Client: The target is a DUF6898 domain-containing protein from Rhodospirillaceae.

Target sequence: MGTHQGNRPMTAKSSMPSRPREVLYEIRQSGAYMRVAAIDAETGIEAVMVGPASASLTTLQHNAARKLAFILSRNETPGR

Starting minibinder: NLPPDTTFFIKGPAEPELTVDPKEYRRILRGTIEVMKETKKNDPKLFRRIHQDAVDVVKEDIEIFILDMADELAELEATGN

A model of the two together, with the target as the first chain:
């Protein structure tokens, strides 16, 4: 039963059963204004996206989460 | 009076890659600007409650954009020159 290396995700073998990173969303709507904060539960770091309430909530969440990921990735490299 | 805040779980970010899609961001920002214009005109009290929040978020967006540009410049220096 050979394991093929290279063609598989780098499962980082010791990659634990990765706990999905817990992200909390706070969603507030004020009239036609929508504010979505994505908050990393472990660190408390948050990223906020705003937009019209007519925009897809999924789109606003996606953009907030992408901002959060950017911020978290810079924090992994100790930004002085 | 808005509905209670909603919380969701998602798996961690797919990848720390990065950049917001510029076309999608511009569309959202343009929509936000239109909402602010209409709100200022039709409901000035609400406008005052939400305007500073929107300004603060856009300032953060600009800061992130600058940091992303700094990262791109550093990569160019490391590989190009």

Consultant: Every structure and outcome here is computed, and none is measured in a lab.

Client: Explain what T7→W/G12→Y does to binding. In the binder's first strand, T7 has no steady partner and G12 grazes target R21.

Consultant: It is predicted to impair binding severely, leaving no reliable bound arrangement. The rings may crowd the strand, particularly where glycine had no side chain, but neither swap is isolated. The starting sequence remains the working design.

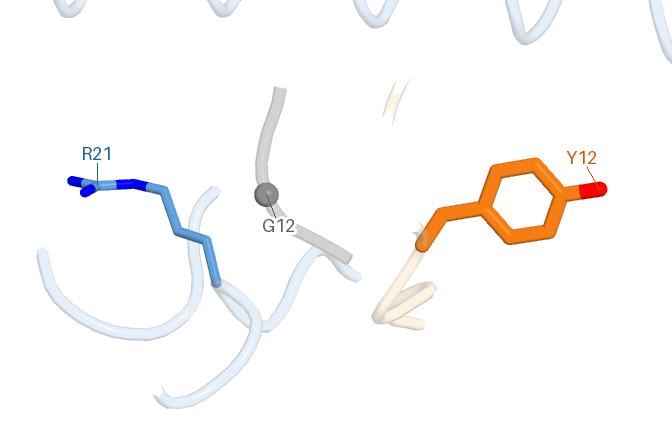
Close-up of G12→Y by target R21, overlaid on the earlier pose, with the old residue gray, the new one orange and the target's residues blue. These views use one predicted model apiece and draw its polar contacts as dashes; the text goes by what most predictions agree on, which may be fewer bonds.

Client: How would you describe the impact of E15→Q/V35→I? Loop residue E15 has no regular contact, while V35, in the first helix, rests against target A32, Y33 and P52.

Consultant: Negative, by prediction, so we drop it. Q15 is equally unengaged and I35 keeps valine's partners. Binder L2 leaves target Q29 and binder V57 gains target M49, but these contacts don't explain the decline.

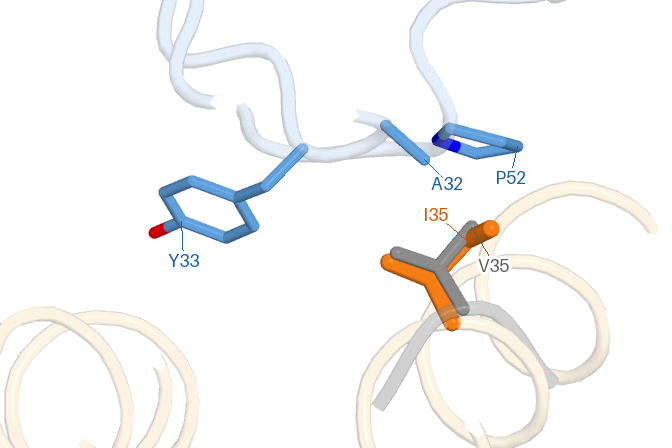
Close-up of V35→I with target A32, Y33 and P52.

Client: Is the L2→T/A54→S mutant a better binder than the working design? L2, near the N-terminus, touches target Q29, and A54, in the second helix, touches target Y33.

Consultant: No, it's predicted to be far poorer and is discarded. The binder repositions, with T2 unattached and S54 against target E46. A polar hydroxyl may suit the aromatic face of Y33 less than alanine does, though both swaps remove contacts.

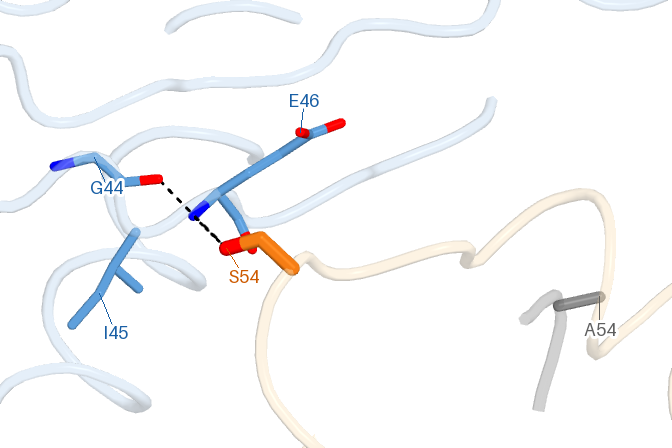
Close-up of A54→S with target G44, I45 and E46, the old binder overlaid on the new pose.

Client: Could Y25→M/D71→W cost the binder some grip? Its first-helix Y25 lies against target M49, and its third-helix D71 forms a salt bridge with target R74.

Consultant: Yes, the predicted grip loosens drastically, so the working design stays. No dependable complex emerges. Removing an aromatic neighbor of methionine and a charge pair together could be too much, although their shares are unknown.

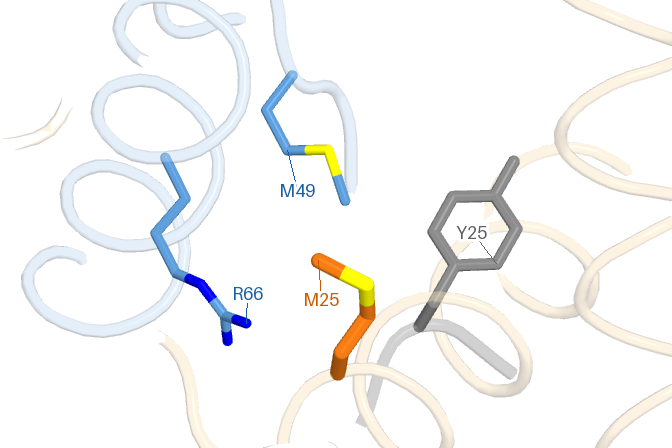
Close-up of Y25→M with target M49 and R66, overlaid on the earlier pose.

Client: If T32→F/L67→F were made, would binding suffer? First-helix T32 brushes target Y33, V50, G51 and P52, and loop residue L67 meets target F70 and R74.

Consultant: Yes, binding is expected to suffer, so neither is kept. F32 presses against target Y33, V50 and G51, and F67 retains leucine's partners. However, binder M36 leaves target Y33 and binder D71 loses its salt bridge. The rings may gain contact by displacing their neighbors.

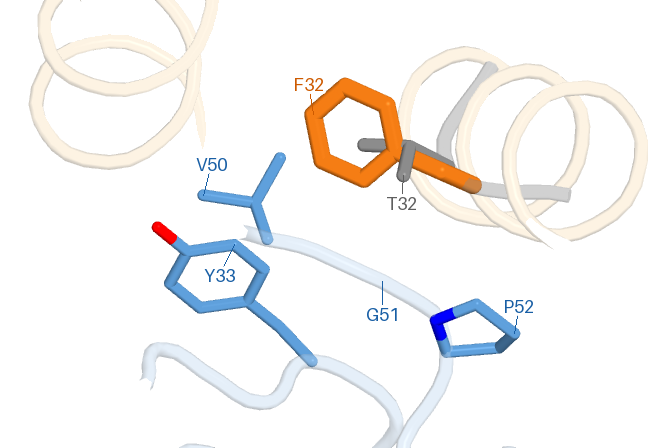
Close-up of T32→F with target Y33, V50, G51 and P52.

Client: Explain what F8→Y/P13→K does. Both sit in the first strand, F8 against target I27 and P13 just reaching target R21.

Consultant: It enhances predicted binding and becomes the working design. Y8 keeps the I27 contact and adds a backbone hydrogen bond to it, while K13 lies against target P20. Proline lacks a backbone NH and fits strands poorly, so replacing it may help the strands pair, though either swap could be responsible.

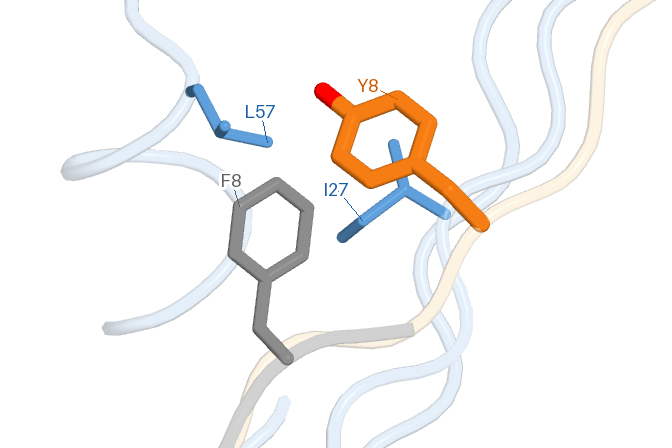
Close-up of F8→Y with target I27 and L57, the old binder overlaid on the new pose.

Client: How would you describe the impact of L2→H/F9→V/L67→I? L2 touches target Q29, strand residue F9 covers target L24 and E26, and L67 now meets target R74.

Consultant: Negligible in the predictions, and we keep the working design. H2 has no steady partner, V9 retains only E26, and I67 touches target F70 instead. New contacts from binder T7 and I10 to target E26 and Y25 may offset the losses.

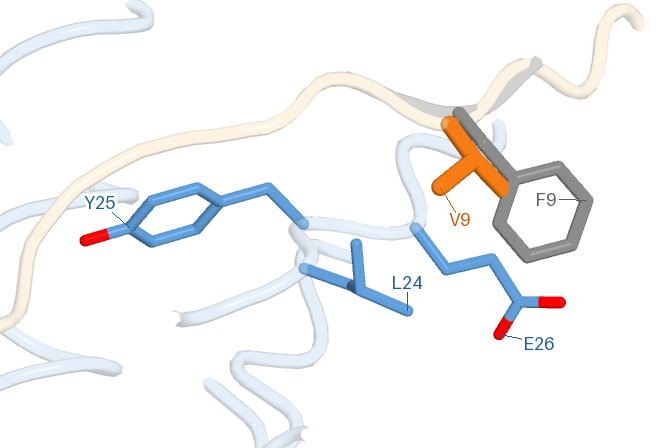
Close-up of F9→V with target L24, Y25 and E26.

Client: Is D5→Y/A14→Y/T19→S a better binder? All are loop positions: D5 hydrogen-bonds to target S30, A14 bonds backbone to backbone with target R21, and T19 skims target R66.

Consultant: No, they're predicted to be on par, so nothing carries forward. Y14 keeps the backbone bond, hydrogen-bonds to target D40 and nestles among target residues including V23, A65, L68, A69 and L72. Y5 meets target R28, and S19 stays peripheral. Losing the hydrogen bonds to target S30 and, from binder E24, to target T59 may cancel the extra burial.

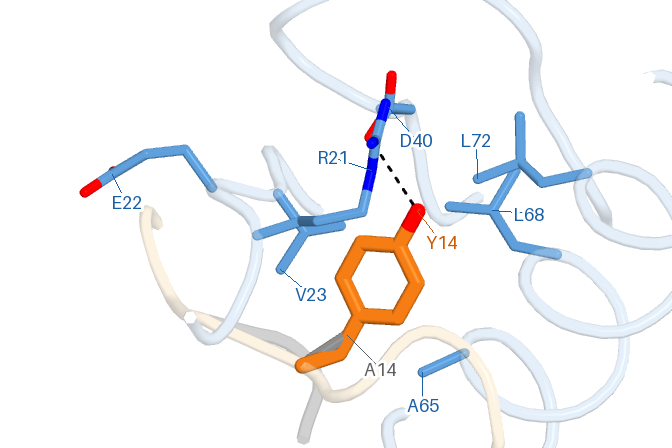
Close-up of A14→Y with target R21, E22, V23, D40, A65, L68 and L72.

Client: Could L2→I/A14→V/V57→Q cost some grip? L2 touches target Q29, A14 has its backbone bond to target R21, and second-helix V57 sits against target V48 and V50.

Consultant: Yes, the modelled grip loosens sharply, and the mutant is set aside. I2 only brushes target G31, while V14 keeps the bond and adds target V23 and A65. Q57 moves to target M49 and hydrogen-bonds to the V50 backbone. I suspect that bond poorly repays the lost nonpolar packing, but V57→Q is never tried alone.

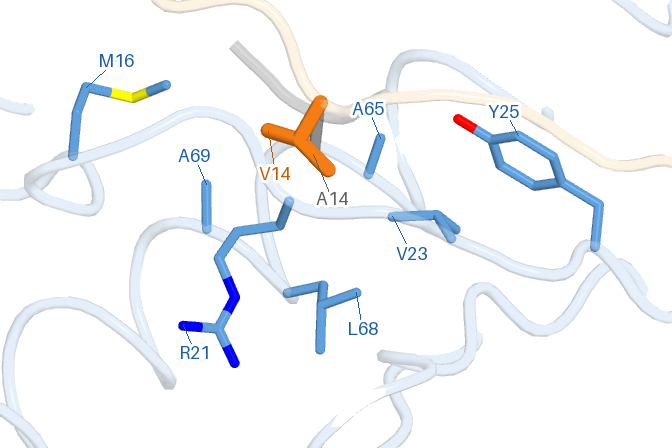
Close-up of A14→V with target M16, R21, V23, Y25, A65, L68 and A69.

Client: If V20→N/G31→L/D61→Y were made, would binding suffer? Loop residue V20 contacts target N63 and R66, first-helix G31 grazes target P52, and second-helix D61 forms a salt bridge with target K67.

Consultant: Yes, heavily, according to the prediction, so we leave it. N20 retains only R66, L31 leans on P52, and Y61 meets target M49, which binder I28 stops touching. Giving up the charge pair and some nonpolar contact plausibly outweighs the additions.

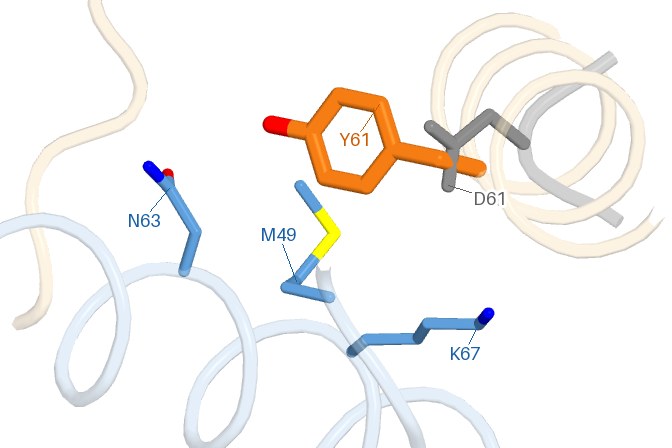
Close-up of D61→Y with target M49, N63 and K67.

Client: Explain what E24→L/I50→T does. First-helix E24 touches and hydrogen-bonds to target T59, and second-helix I50 lies against target Y33.

Consultant: It greatly impairs predicted binding and is rejected. The binder finds no convincing placement. Leucine's side chain cannot hydrogen-bond, and threonine offers an aromatic ring less nonpolar surface, so either could contribute.

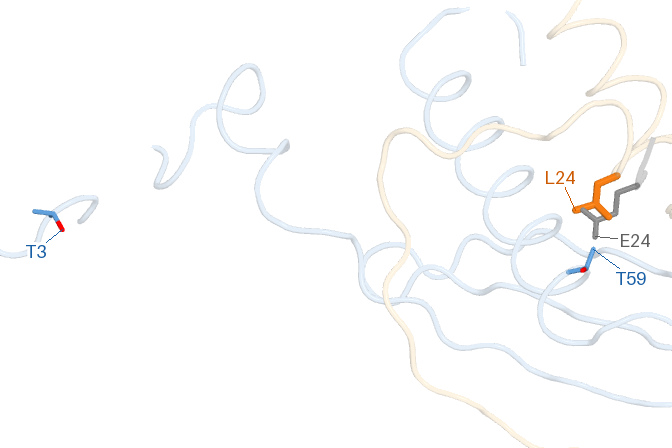
Close-up of E24→L with target T3 and T59, overlaid on the earlier pose.

Client: How would you describe the impact of D5→E/A14→L? These loop residues hydrogen-bond to target S30 and the target R21 backbone, respectively.

Consultant: Positive, the predictions say, and this becomes the working design. E5 forms a salt bridge with target R28. L14 keeps the backbone bond and settles among target P17, R21, V23, A65 and A69, while binder E60 gains a hydrogen bond to the target V48 backbone. Longer reach and filling a mostly nonpolar pocket may both help, though A14→Y/D5→Y/T19→S shows that filling it guarantees nothing.

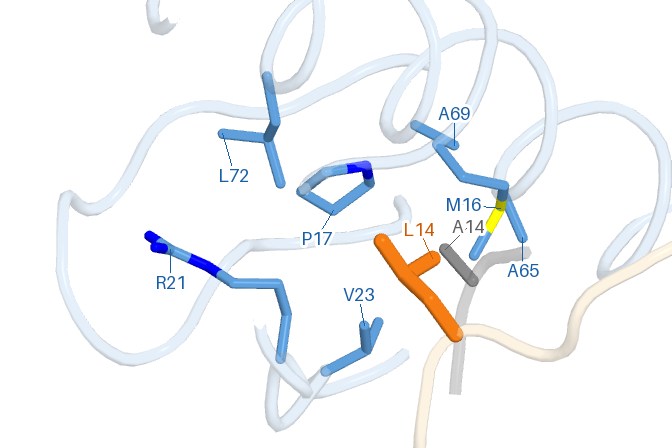
Close-up of A14→L with target M16, P17, R21, V23, A65, A69 and L72.

Client: Is L18→V/D61→L a better binder? Loop residue L18 touches target A65 and R66, and D61 pairs with target K67.

Consultant: No, it's computed to be much poorer and goes no further. V18 reaches only R66, and L61 touches K67 without a salt bridge. Binder E24 also loses its hydrogen bond to target T59. Both uncharged replacements of D61 occur in far poorer mutants, suggesting its charge matters, although neither comes alone.

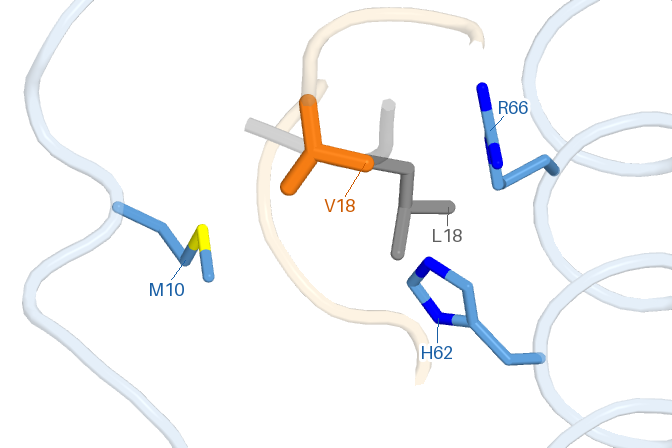
Close-up of L18→V with target M10, H62 and R66, the old binder overlaid on the new pose.

Client: Could L18→K/V20→I/D53→E cost some grip? L18 meets target A65 and R66, and V20 meets target N63 and R66. Second-helix D53 touches and hydrogen-bonds to target Y33 and forms a salt bridge with target R35.

Consultant: No, the predicted grip tightens, giving a new working design. The binder settles differently, with K18 along target A69, F70 and S73. I20 keeps valine's partners, and E53 keeps both polar bonds while nestling against R35. Binder E5 loses its salt bridge. The longer side chains may fit this placement better, but the credit cannot be divided.

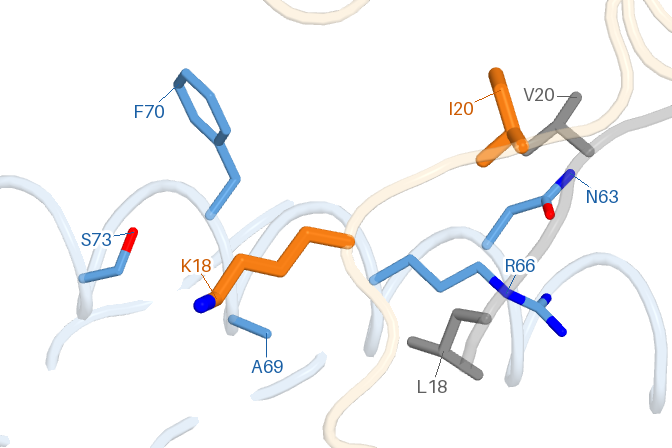
Close-up of L18→K/V20→I with target N63, R66, A69, F70 and S73, the old binder overlaid on the new pose.

Client: If K13→T/L14→E/K18→L were made, would binding suffer? K13 touches target P20. L14 bonds to the target R21 backbone and sits among target V23, A65, L68 and A69. K18 lies along target A69, F70 and S73.

Consultant: Yes, predicted binding would suffer badly, so the working design stands. T13 and E14 make only glancing contacts, the backbone bond disappears, and L18 has no steady partner. Burying a charge in that pocket is probably costly, which could lift the whole loop away.

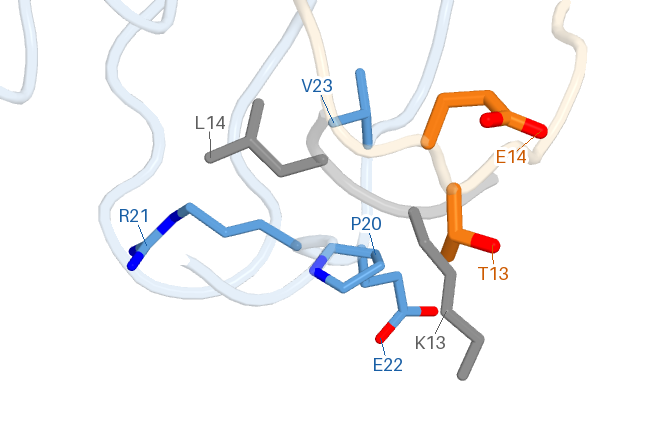
Close-up of K13→T/L14→E with target P20, R21, E22 and V23, the old binder overlaid on the new pose.

Client: Explain what I10→E/L14→A does. Strand residue I10 bonds to the target Y25 backbone and touches target I27, while L14 fills the pocket beside target R21.

Consultant: It strongly impairs predicted binding and isn't retained. Both backbone bonds survive, and E10 still touches I27 while adding a hydrogen bond to target Q61. A14, however, reaches only R21. The vacated pocket and a charge beside nonpolar I27 are both plausible causes.

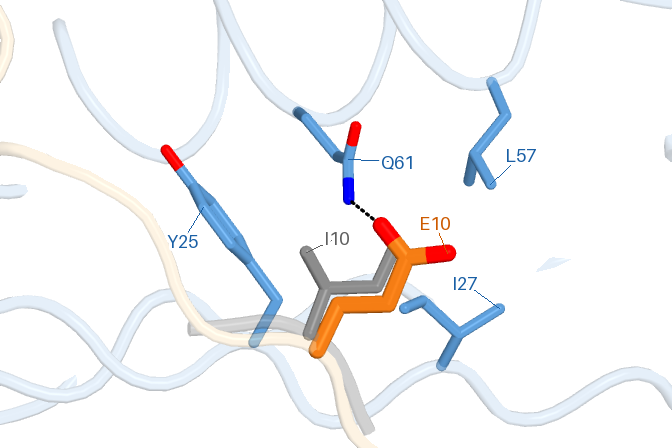
Close-up of I10→E with target Y25, I27, L57 and Q61.

Client: Which design is best overall?

Consultant: The one carrying D5→E/F8→Y/P13→K/A14→L/L18→K/V20→I/D53→E. It is predicted to bind far better than the start, with a confidently modelled interface.

Final sequence: NLPPETTYFIKGKLEPEKTIDPKEYRRILRGTIEVMKETKKNDPKLFRRIHQEAVDVVKEDIEIFILDMADELAELEATGN

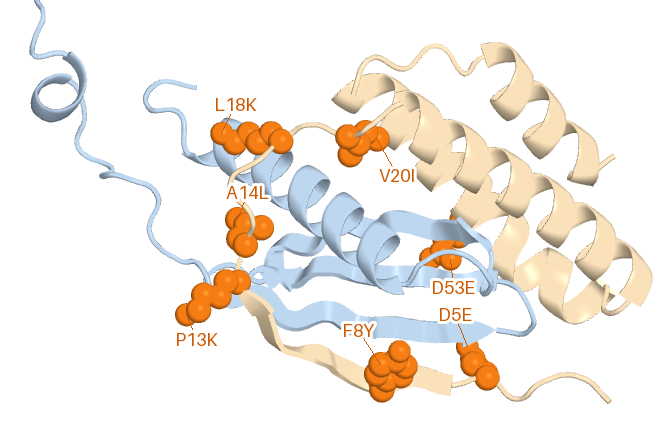
The whole final complex, with the target pale blue, the binder pale orange and side chains that differ from the start as orange spheres.

Client: What does this target want from a binder?

Consultant: The predictions favor a strand running from binder T6 to L14 that pairs with the target's backbone between Q29 and R21. Within it, they favor Y8 and nonpolar I10 against target I27, and leucine at 14 in the pocket around target V23, A65 and A69. In the following loop, the long K18 and nonpolar I20 suit the target's helix.

On the binder's helices, they favor nonpolar V35 and I50 at target Y33, V57 at target V48 and V50, and I64 at target F70 and I71. Acidic side chains fit at 24 for target T59, at 53 for target Y33 and R35, and at 60 and 61 for target K67.

They disfavor charges at binder 10 or 14, polar replacements at 50, 54 or 57, removing the acid at 24 or 61, and bulky rings at 12 or 32. Because the swaps come in groups, each preference remains an inference.